Scientist: The target is an HTH arsR-type domain-containing protein from Flavobacteriia bacterium: MYKYTGLFKALSDETRLRILHILMVAEKELCACEFTDVLEVTTYNISKHIKILKNANLIAERKEGRWVYYSIKTNKANFHNYIQKAILEMENAQLKKDIKELGERLKLRIDETCPVGVQKGHLKSKSGIKCC

The starting nanobody, numbered sequentially, is: QVQLVESGGGLVQPGGSLRLSCAASGFTLGNYAASWVRQAPGEGFEWVSSIFRKGYTFDGDSAKGRFTTSRDDAKNTLYLQMSNLQPEDTGVYYCATPEGRYYRAEKYSWGQGTQVTVSS

Here is the predicted structure of the unmutated complex.
């Protein structure tokens, strides 16, 4: 039972649902600075939410040199697939804005890398999360 | 099995228009993000545009508002409407989509491409 309650607890947060939604809509890996700019959430809070989602096995992490990328974790279980489909179907004004902001933010990429750090500087924190 | 077939290329004069098609089979195209990419002679691949899941579209800087990406779910087909074509748009145009159910972009399915040539 703990794995199911832990999963729903990880999903019970606006920012974490927004992180999952943009990852599912774009079908792209994203770095922490991209989440910060797109969702307008500080780098400290993004780092905290990412850790929760990783611990719940909802997202995967890939390191490439100094870059860390996050993606939706694939899962063969029907339960997890239904949860992902439900998240994808969410719609409201904030989620539409998130997608628009993501499209603009991804234009800053060079060769599908994230060379540009947080553009909305007031969201930058002293946390140890490495984005750029 | 997953298959992508591009068509609609050809020879056009500068300022002309073309509509490229990418017919998908073996999967439902609307369930995945998809992209148009191109390769000019002797050059690397250049991103042209993408359509995200739920139908959101984004164009690269090279399109400069001249290209429109759309999808017809009933025909399982992706389109690229190109207008005001210039010689620098010459190249082979491909559609690409992530394979299977992976949300990472490390592996894509590609079509064979369709040649676009802009010349007087």
């Amino acid at each position: 039972m703990y794995k199911y309650t832990g999963l729903f607890k990880a999903l019970s947060d606006e920012t974490r649902l927004r992180i999952l939604h943009i990852l599912m809509v774009a079908e792209k890996e994203l770095c922490a600075c991209e989440f910060t700019d797109v969702l307008e959430v500080t780098t400290y809070n993004i780092s905290k939410h990412i850790k929760i989602l990783k611990n719940a096995n909802l997202i995967a992490e890939r390191k490439e040199g100094r870059w860390v990328y996050y993606s939706i974790k694939t899962n063969k279980a029907n339960f997890h697939n239904y949860i992902q489909k439900a998240i994808l179907e969410m719609e409201n004004a904030q989620l539409k804005k998130d997608i628009k902001e993501l499209g603009e933010r991804l234009k800053l990429r060079i060769d599908e890398t994230c060379p540009v750090g947080v553009q909305k500087g007031h969201l930058k924190s002293k946390s140890g999360i490495k984005c750029c | 099995q997953v298959q992508l077939v591009e068509s609609g290329g050809g020879l056009v004069q500068p300022g002309g228009s073309l509509r490229l098609s990418c017919a998908a089979s073996g999967f439902t195209l609307g369930n995945y993000a998809a992209s148009w990419v191109r390769q000019a002679p002797g050059e690397g691949f250049e991103w042209v545009s993408s359509i995200f899941r739920k139908g959101y579209t984004f164009d690269g800087d090279s399109a400069k508002g001249r290209f429109t990406t759309s999808r017809d779910d009933a025909k399982n087909t992706l389109y690229l409407q190109m207008s005001n074509l210039q010689p620098e748009d010459t190249g082979v145009y491909y559609c690409a989509t992530p394979e299977g159910r992976y949300y990472r972009a490390e592996k894509y399915s590609w079509g064979q491409g369709t040649q676009v040539t802009v010349s007087s």

Where does it sit?

Colleague: Its CDR2 lies against target helix residues, including V25, L88, I99 and L102, while CDR1 and CDR3 meet the loop around target E27. These structures and outcomes are model predictions, unmeasured, and real binding may differ.

Scientist: Would editing the nanobody with F to Y at position 52, R to L at 53, Y to F at 56 and Y to L at 102 mature affinity?

Colleague: No, predicted affinity erodes sharply, leaving no reliable pose. In CDR2, F52 gains a hydroxyl amid hydrophobic target residues, and R53 gives up its salt bridge to target E27. Either could hurt.

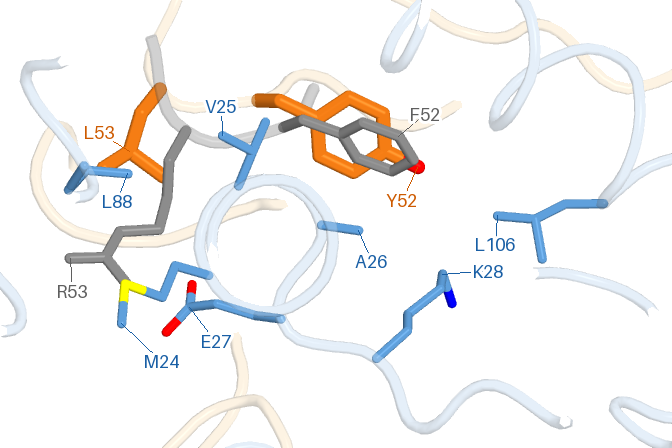
Edits F to Y at 52 and R to L at 53, overlaid on the earlier pose near target V25 and E27, with old side chains gray, new ones orange and target residues blue. Dashes in these pictures mark polar contacts in a single prediction; only those that persist from model to model count as bonds in the text.

Scientist: Is binding gained or reduced with Y to F at position 32, A to F at 33 and R to S at 53?

Colleague: Greatly reduced, the model predicts, with no clear placement. CDR1's A33 hydrogen-bonds to target E27 through its backbone, so a ring might crowd that spot. Serine also removes R53's charge.

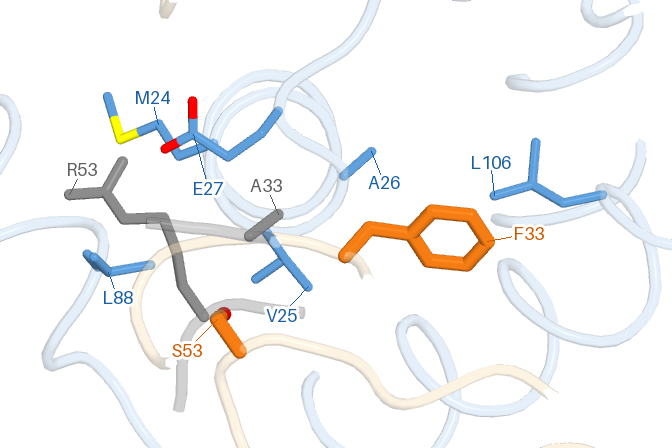
Edits R to S at 53 and A to F at 33, near target V25 and E27.

Scientist: Rate Y to V at position 56.

Colleague: Most likely very harmful to predicted binding. Y56 rests against target I99, and this edit alone unsettles the pose. Valine is hydrophobic too, but perhaps too short.

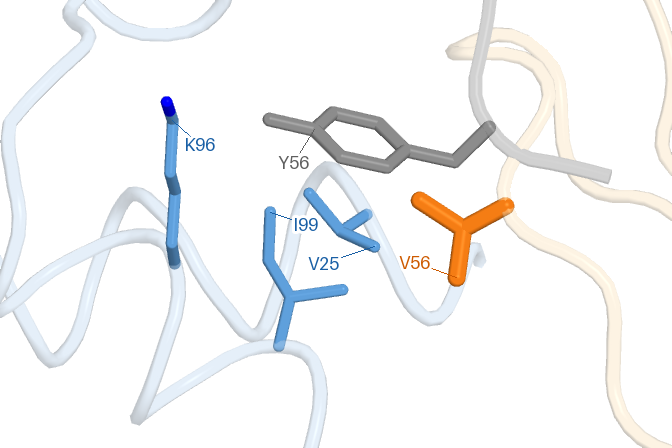
Edit Y to V at 56, near target I99.

Scientist: Stronger, weaker or no change: F to L at position 52, R to G at 101 and R to Y at 104?

Colleague: A much weaker predicted binder, with an uncertain pose. F52 covers target V25, A26, L102 and L106. In CDR3, R101 grazes target T74 and R104 meets target E29. Losing positive charge near that acid may matter, but the edits can't be separated.

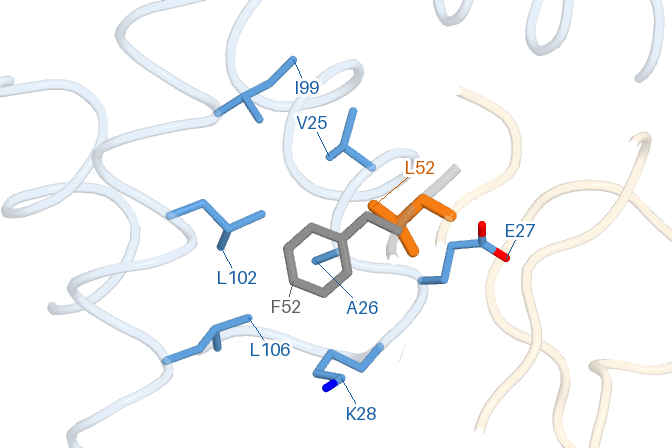
Edit F to L at 52, near target V25, L102 and L106.

Scientist: Do K to V at position 54, Y to F at 56 and Y to F at 103 leave binding unchanged?

Colleague: No, predicted binding falls steeply and placement becomes doubtful. CDR2's K54 hydrogen-bonds to target H21 and the backbones of target L88 and M90, which valine's side chain cannot do. Both tyrosines also lose their hydroxyls.

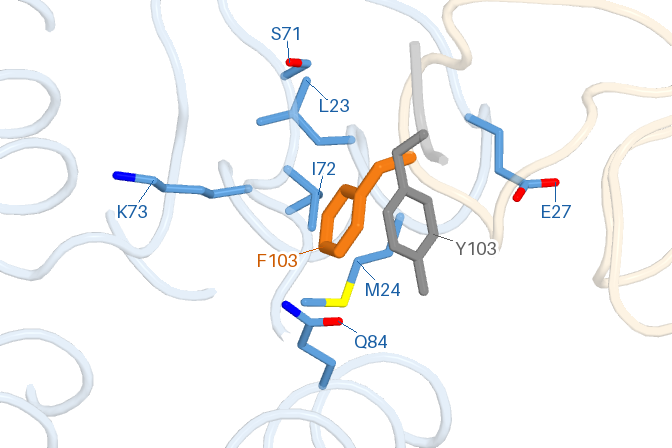
Edit Y to F at 103, overlaid on the earlier pose near target M24, E27 and I72.

Scientist: Would F to Y at position 52, R to L at 101, Y to S at 102 and Y to W at 103 mature affinity?

Colleague: No, expected affinity erodes badly, without a convincing complex. CDR3's Y103 fits against target M24, E27 and I72, where tryptophan may be too bulky. The hydroxyl at 52 is another suspect.

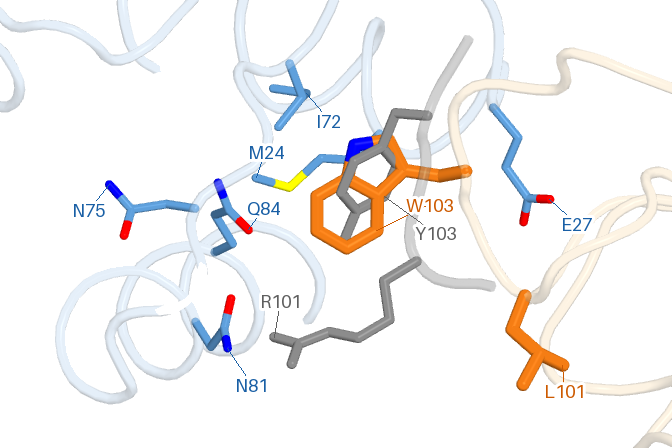
Edits Y to W at 103 and R to L at 101, near target M24, E27 and I72.

Scientist: Gained or reduced with F to H at position 52, F to L at 58 and P to Y at 98?

Colleague: Predicted binding is heavily reduced, with no settled pose. Histidine brings polarity to a greasy patch, leucine removes CDR2's ring from target I99 and G103, and losing proline may reshape CDR3. The starting design remains the incumbent.

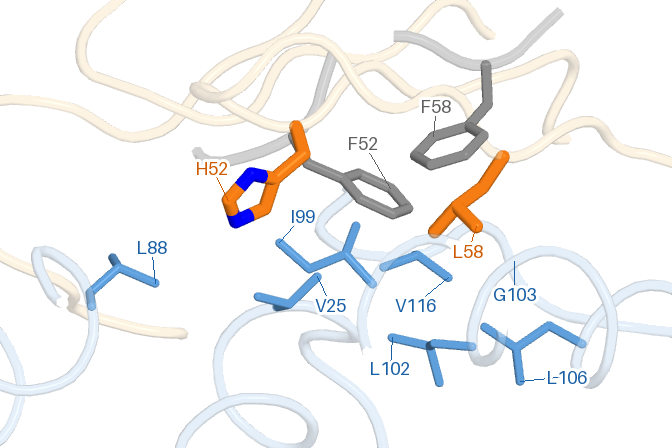
Edits F to H at 52 and F to L at 58, near target V25, I99 and G103.

Scientist: Rate Y to R at position 32.

Colleague: Beneficial, most likely, for predicted binding. CDR1's tyrosine only brushes target E27, whereas arginine forms a salt bridge with it, plausibly explaining the gain. This becomes the incumbent.

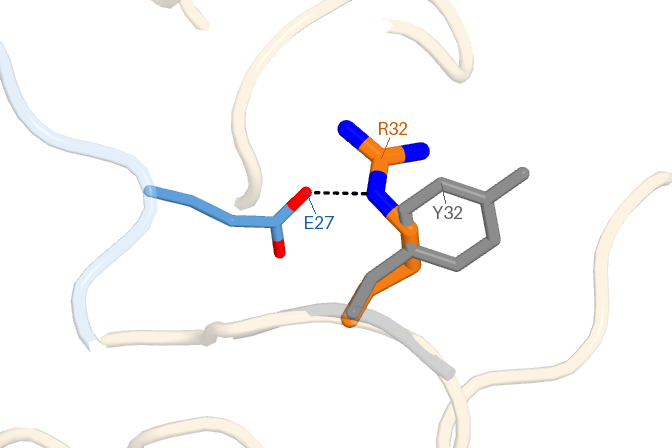
Edit Y to R at 32, beside target E27.

Scientist: Which bin for K to L at position 54, F to Y at 58, P to Y at 98 and Y to L at 103?

Colleague: Far weaker, by prediction, with no trustworthy pose. K54's hydrogen-bonding amine goes again, as does Y103's ring against target E27. The extra hydroxyl at 58 can't be judged in this company.

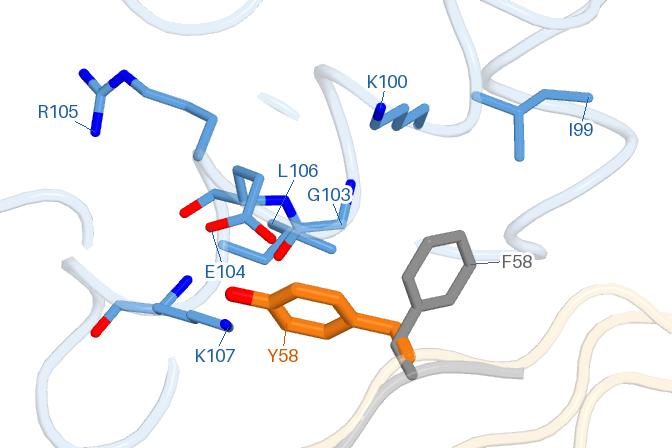
Edit F to Y at 58, overlaid on the earlier pose near target I99, G103 and K107.

Scientist: Is binding unchanged by F to Y at position 58, R to G at 101, E to G at 106 and K to L at 107?

Colleague: No, predicted binding goes up, and all four edits carry forward. The ring at 58 trades target I99 and K100 for L106 and K107, still touching G103. Nanobody F52 adds contact with target G103 and L106. The CDR3 edits have no lasting contacts, though they could act through loop shape.

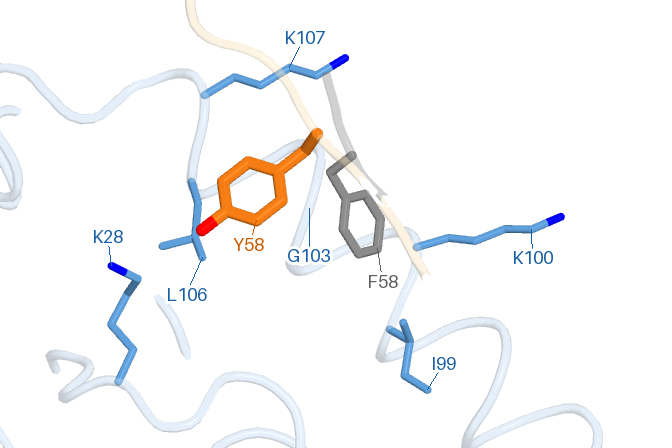
Edit F to Y at 58, near target G103, L106 and K107.

Scientist: Would F to L at position 52, E to Q at 99 and A to G at 105 mature affinity?

Colleague: Yes, predicted affinity matures, giving a new incumbent. Leucine keeps only target V25 and L102, but CDR3's G105 gains a backbone hydrogen bond to target E29, and Y56 bonds to target E104. Nanobody Y102 picks up target M24 and E27 as Y103 leaves E27; Q99 has no steady partner. Leucine's earlier setback therefore seems to depend on context.

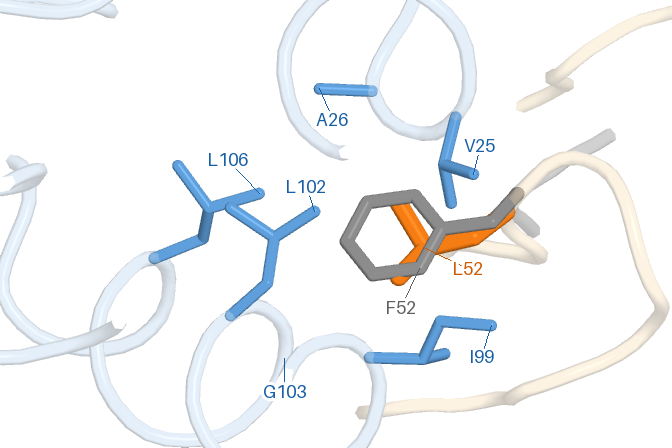
Edit F to L at 52, near target V25 and L102.

Scientist: Gained or reduced with Y to I at position 56, Y to H at 58 and Y to R at 102?

Colleague: Sharply reduced in the prediction, with no dependable placement. All three tyrosines lie against the target. Isoleucine cannot keep the bond to target E104, and histidine offers less surface to target L106 and K107.

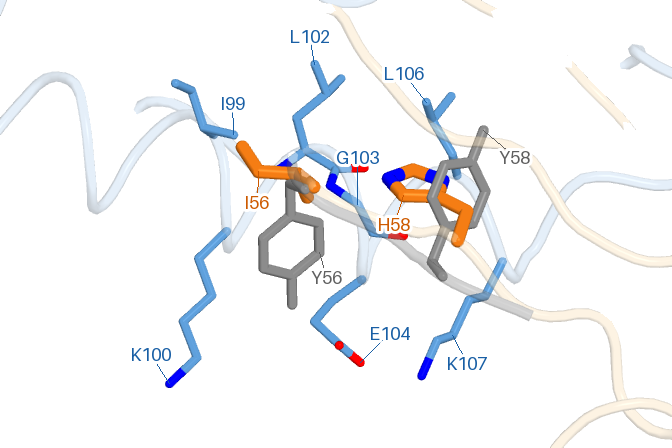
Edits Y to H at 58 and Y to I at 56, overlaid on the earlier pose near target E104, L106 and K107.

Scientist: Rate L to P at position 52.

Colleague: Most likely very harmful to modelled binding; the pose becomes unreliable. Proline may distort CDR2's backbone and fall short of target V25 and L102, which leucine reaches.

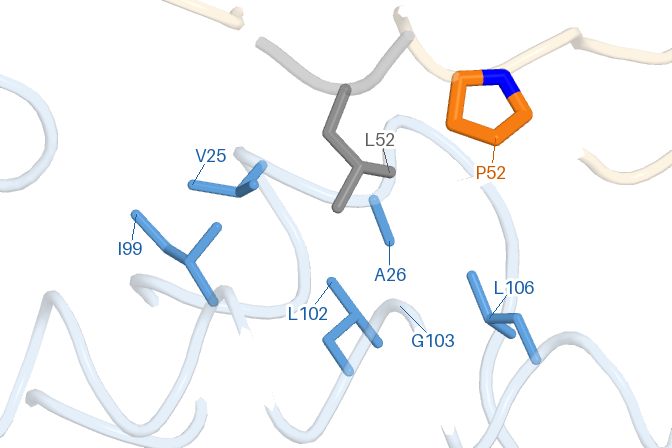
Edit L to P at 52, near target V25 and L102.

Scientist: Which bin for N to D at position 31, G to I at 100 and Y to D at 102?

Colleague: A stronger predicted binder, and the new incumbent. D102 abandons target M24, E27 and I72, merely skimming T74. However, nanobody Y103 returns to target E27 with a hydrogen bond, and G101's backbone bonds to target T74, suggesting CDR3 settles differently. CDR1's residue 31 still only grazes target E27 and I100 has no stable contact, so credit is unclear.

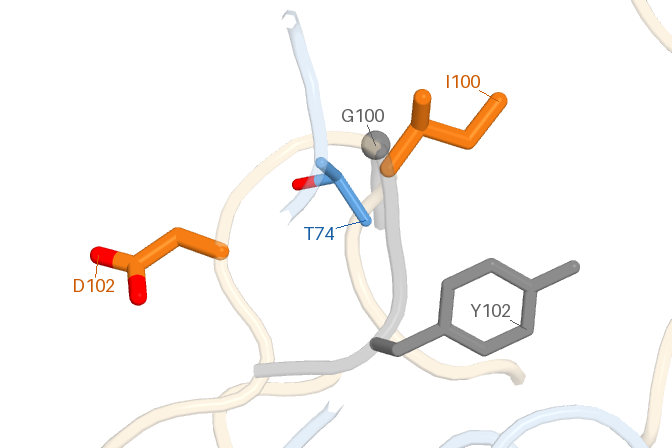
Edits Y to D at 102 and G to I at 100 near target T74, with the old binder overlaid on the new pose.

Scientist: Do R to M at position 53, K to I at 54, Y to R at 58 and Y to R at 103 leave binding unchanged?

Colleague: No, expected binding plunges, with no credible pose. R53 and K54 lose the polar tips that can bond to target backbone, and two contacting rings disappear. The incumbent stays.

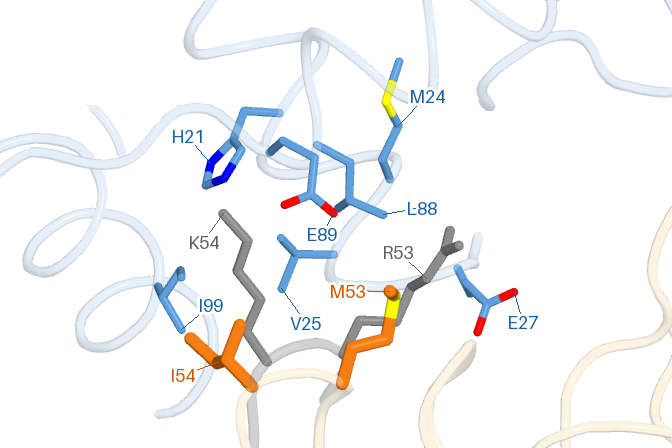
Edits K to I at 54 and R to M at 53, overlaid on the earlier pose near target H21, M24 and L88.

Scientist: Which design is best overall?

Colleague: That incumbent, predicted to bind far better than the start, with a confident interface: QVQLVESGGGLVQPGGSLRLSCAASGFTLGDRAASWVRQAPGEGFEWVSSILRKGYTYDGDSAKGRFTTSRDDAKNTLYLQMSNLQPEDTGVYYCATPQIGDYRGGLYSWGQGTQVTVSS

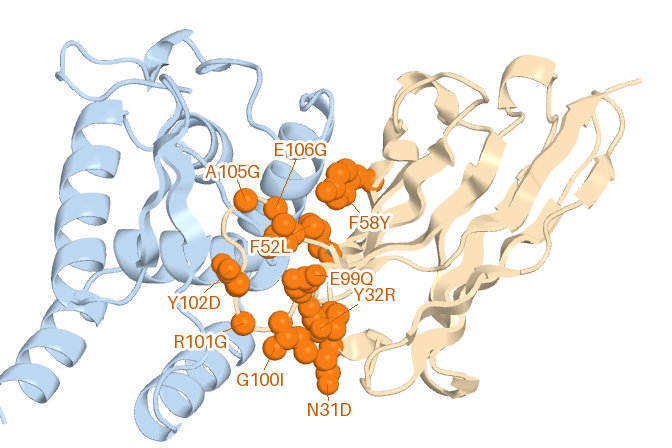
The final complex, target pale blue and binder pale orange, with side chains differing from the start as orange spheres.

Scientist: What does this target want from a binder?

Colleague: The predictions favor surrounding target E27 with positively charged R32, small A33, R53 and the Y103 ring. They favor K54's amine toward target H21 and the nearby backbone, leucine or phenylalanine at 52 against target V25 and L102, and tyrosines at 56 and 58 along the target helix from I99 to K107. Glycines at 101 and 105 accompany useful-looking backbone bonds.

They argue against valine at 56 and proline at 52, each tested alone. Designs replacing R53, K54 or Y103, or putting polar rings at 52, also fare poorly, but always carry other edits, so those warnings are less certain.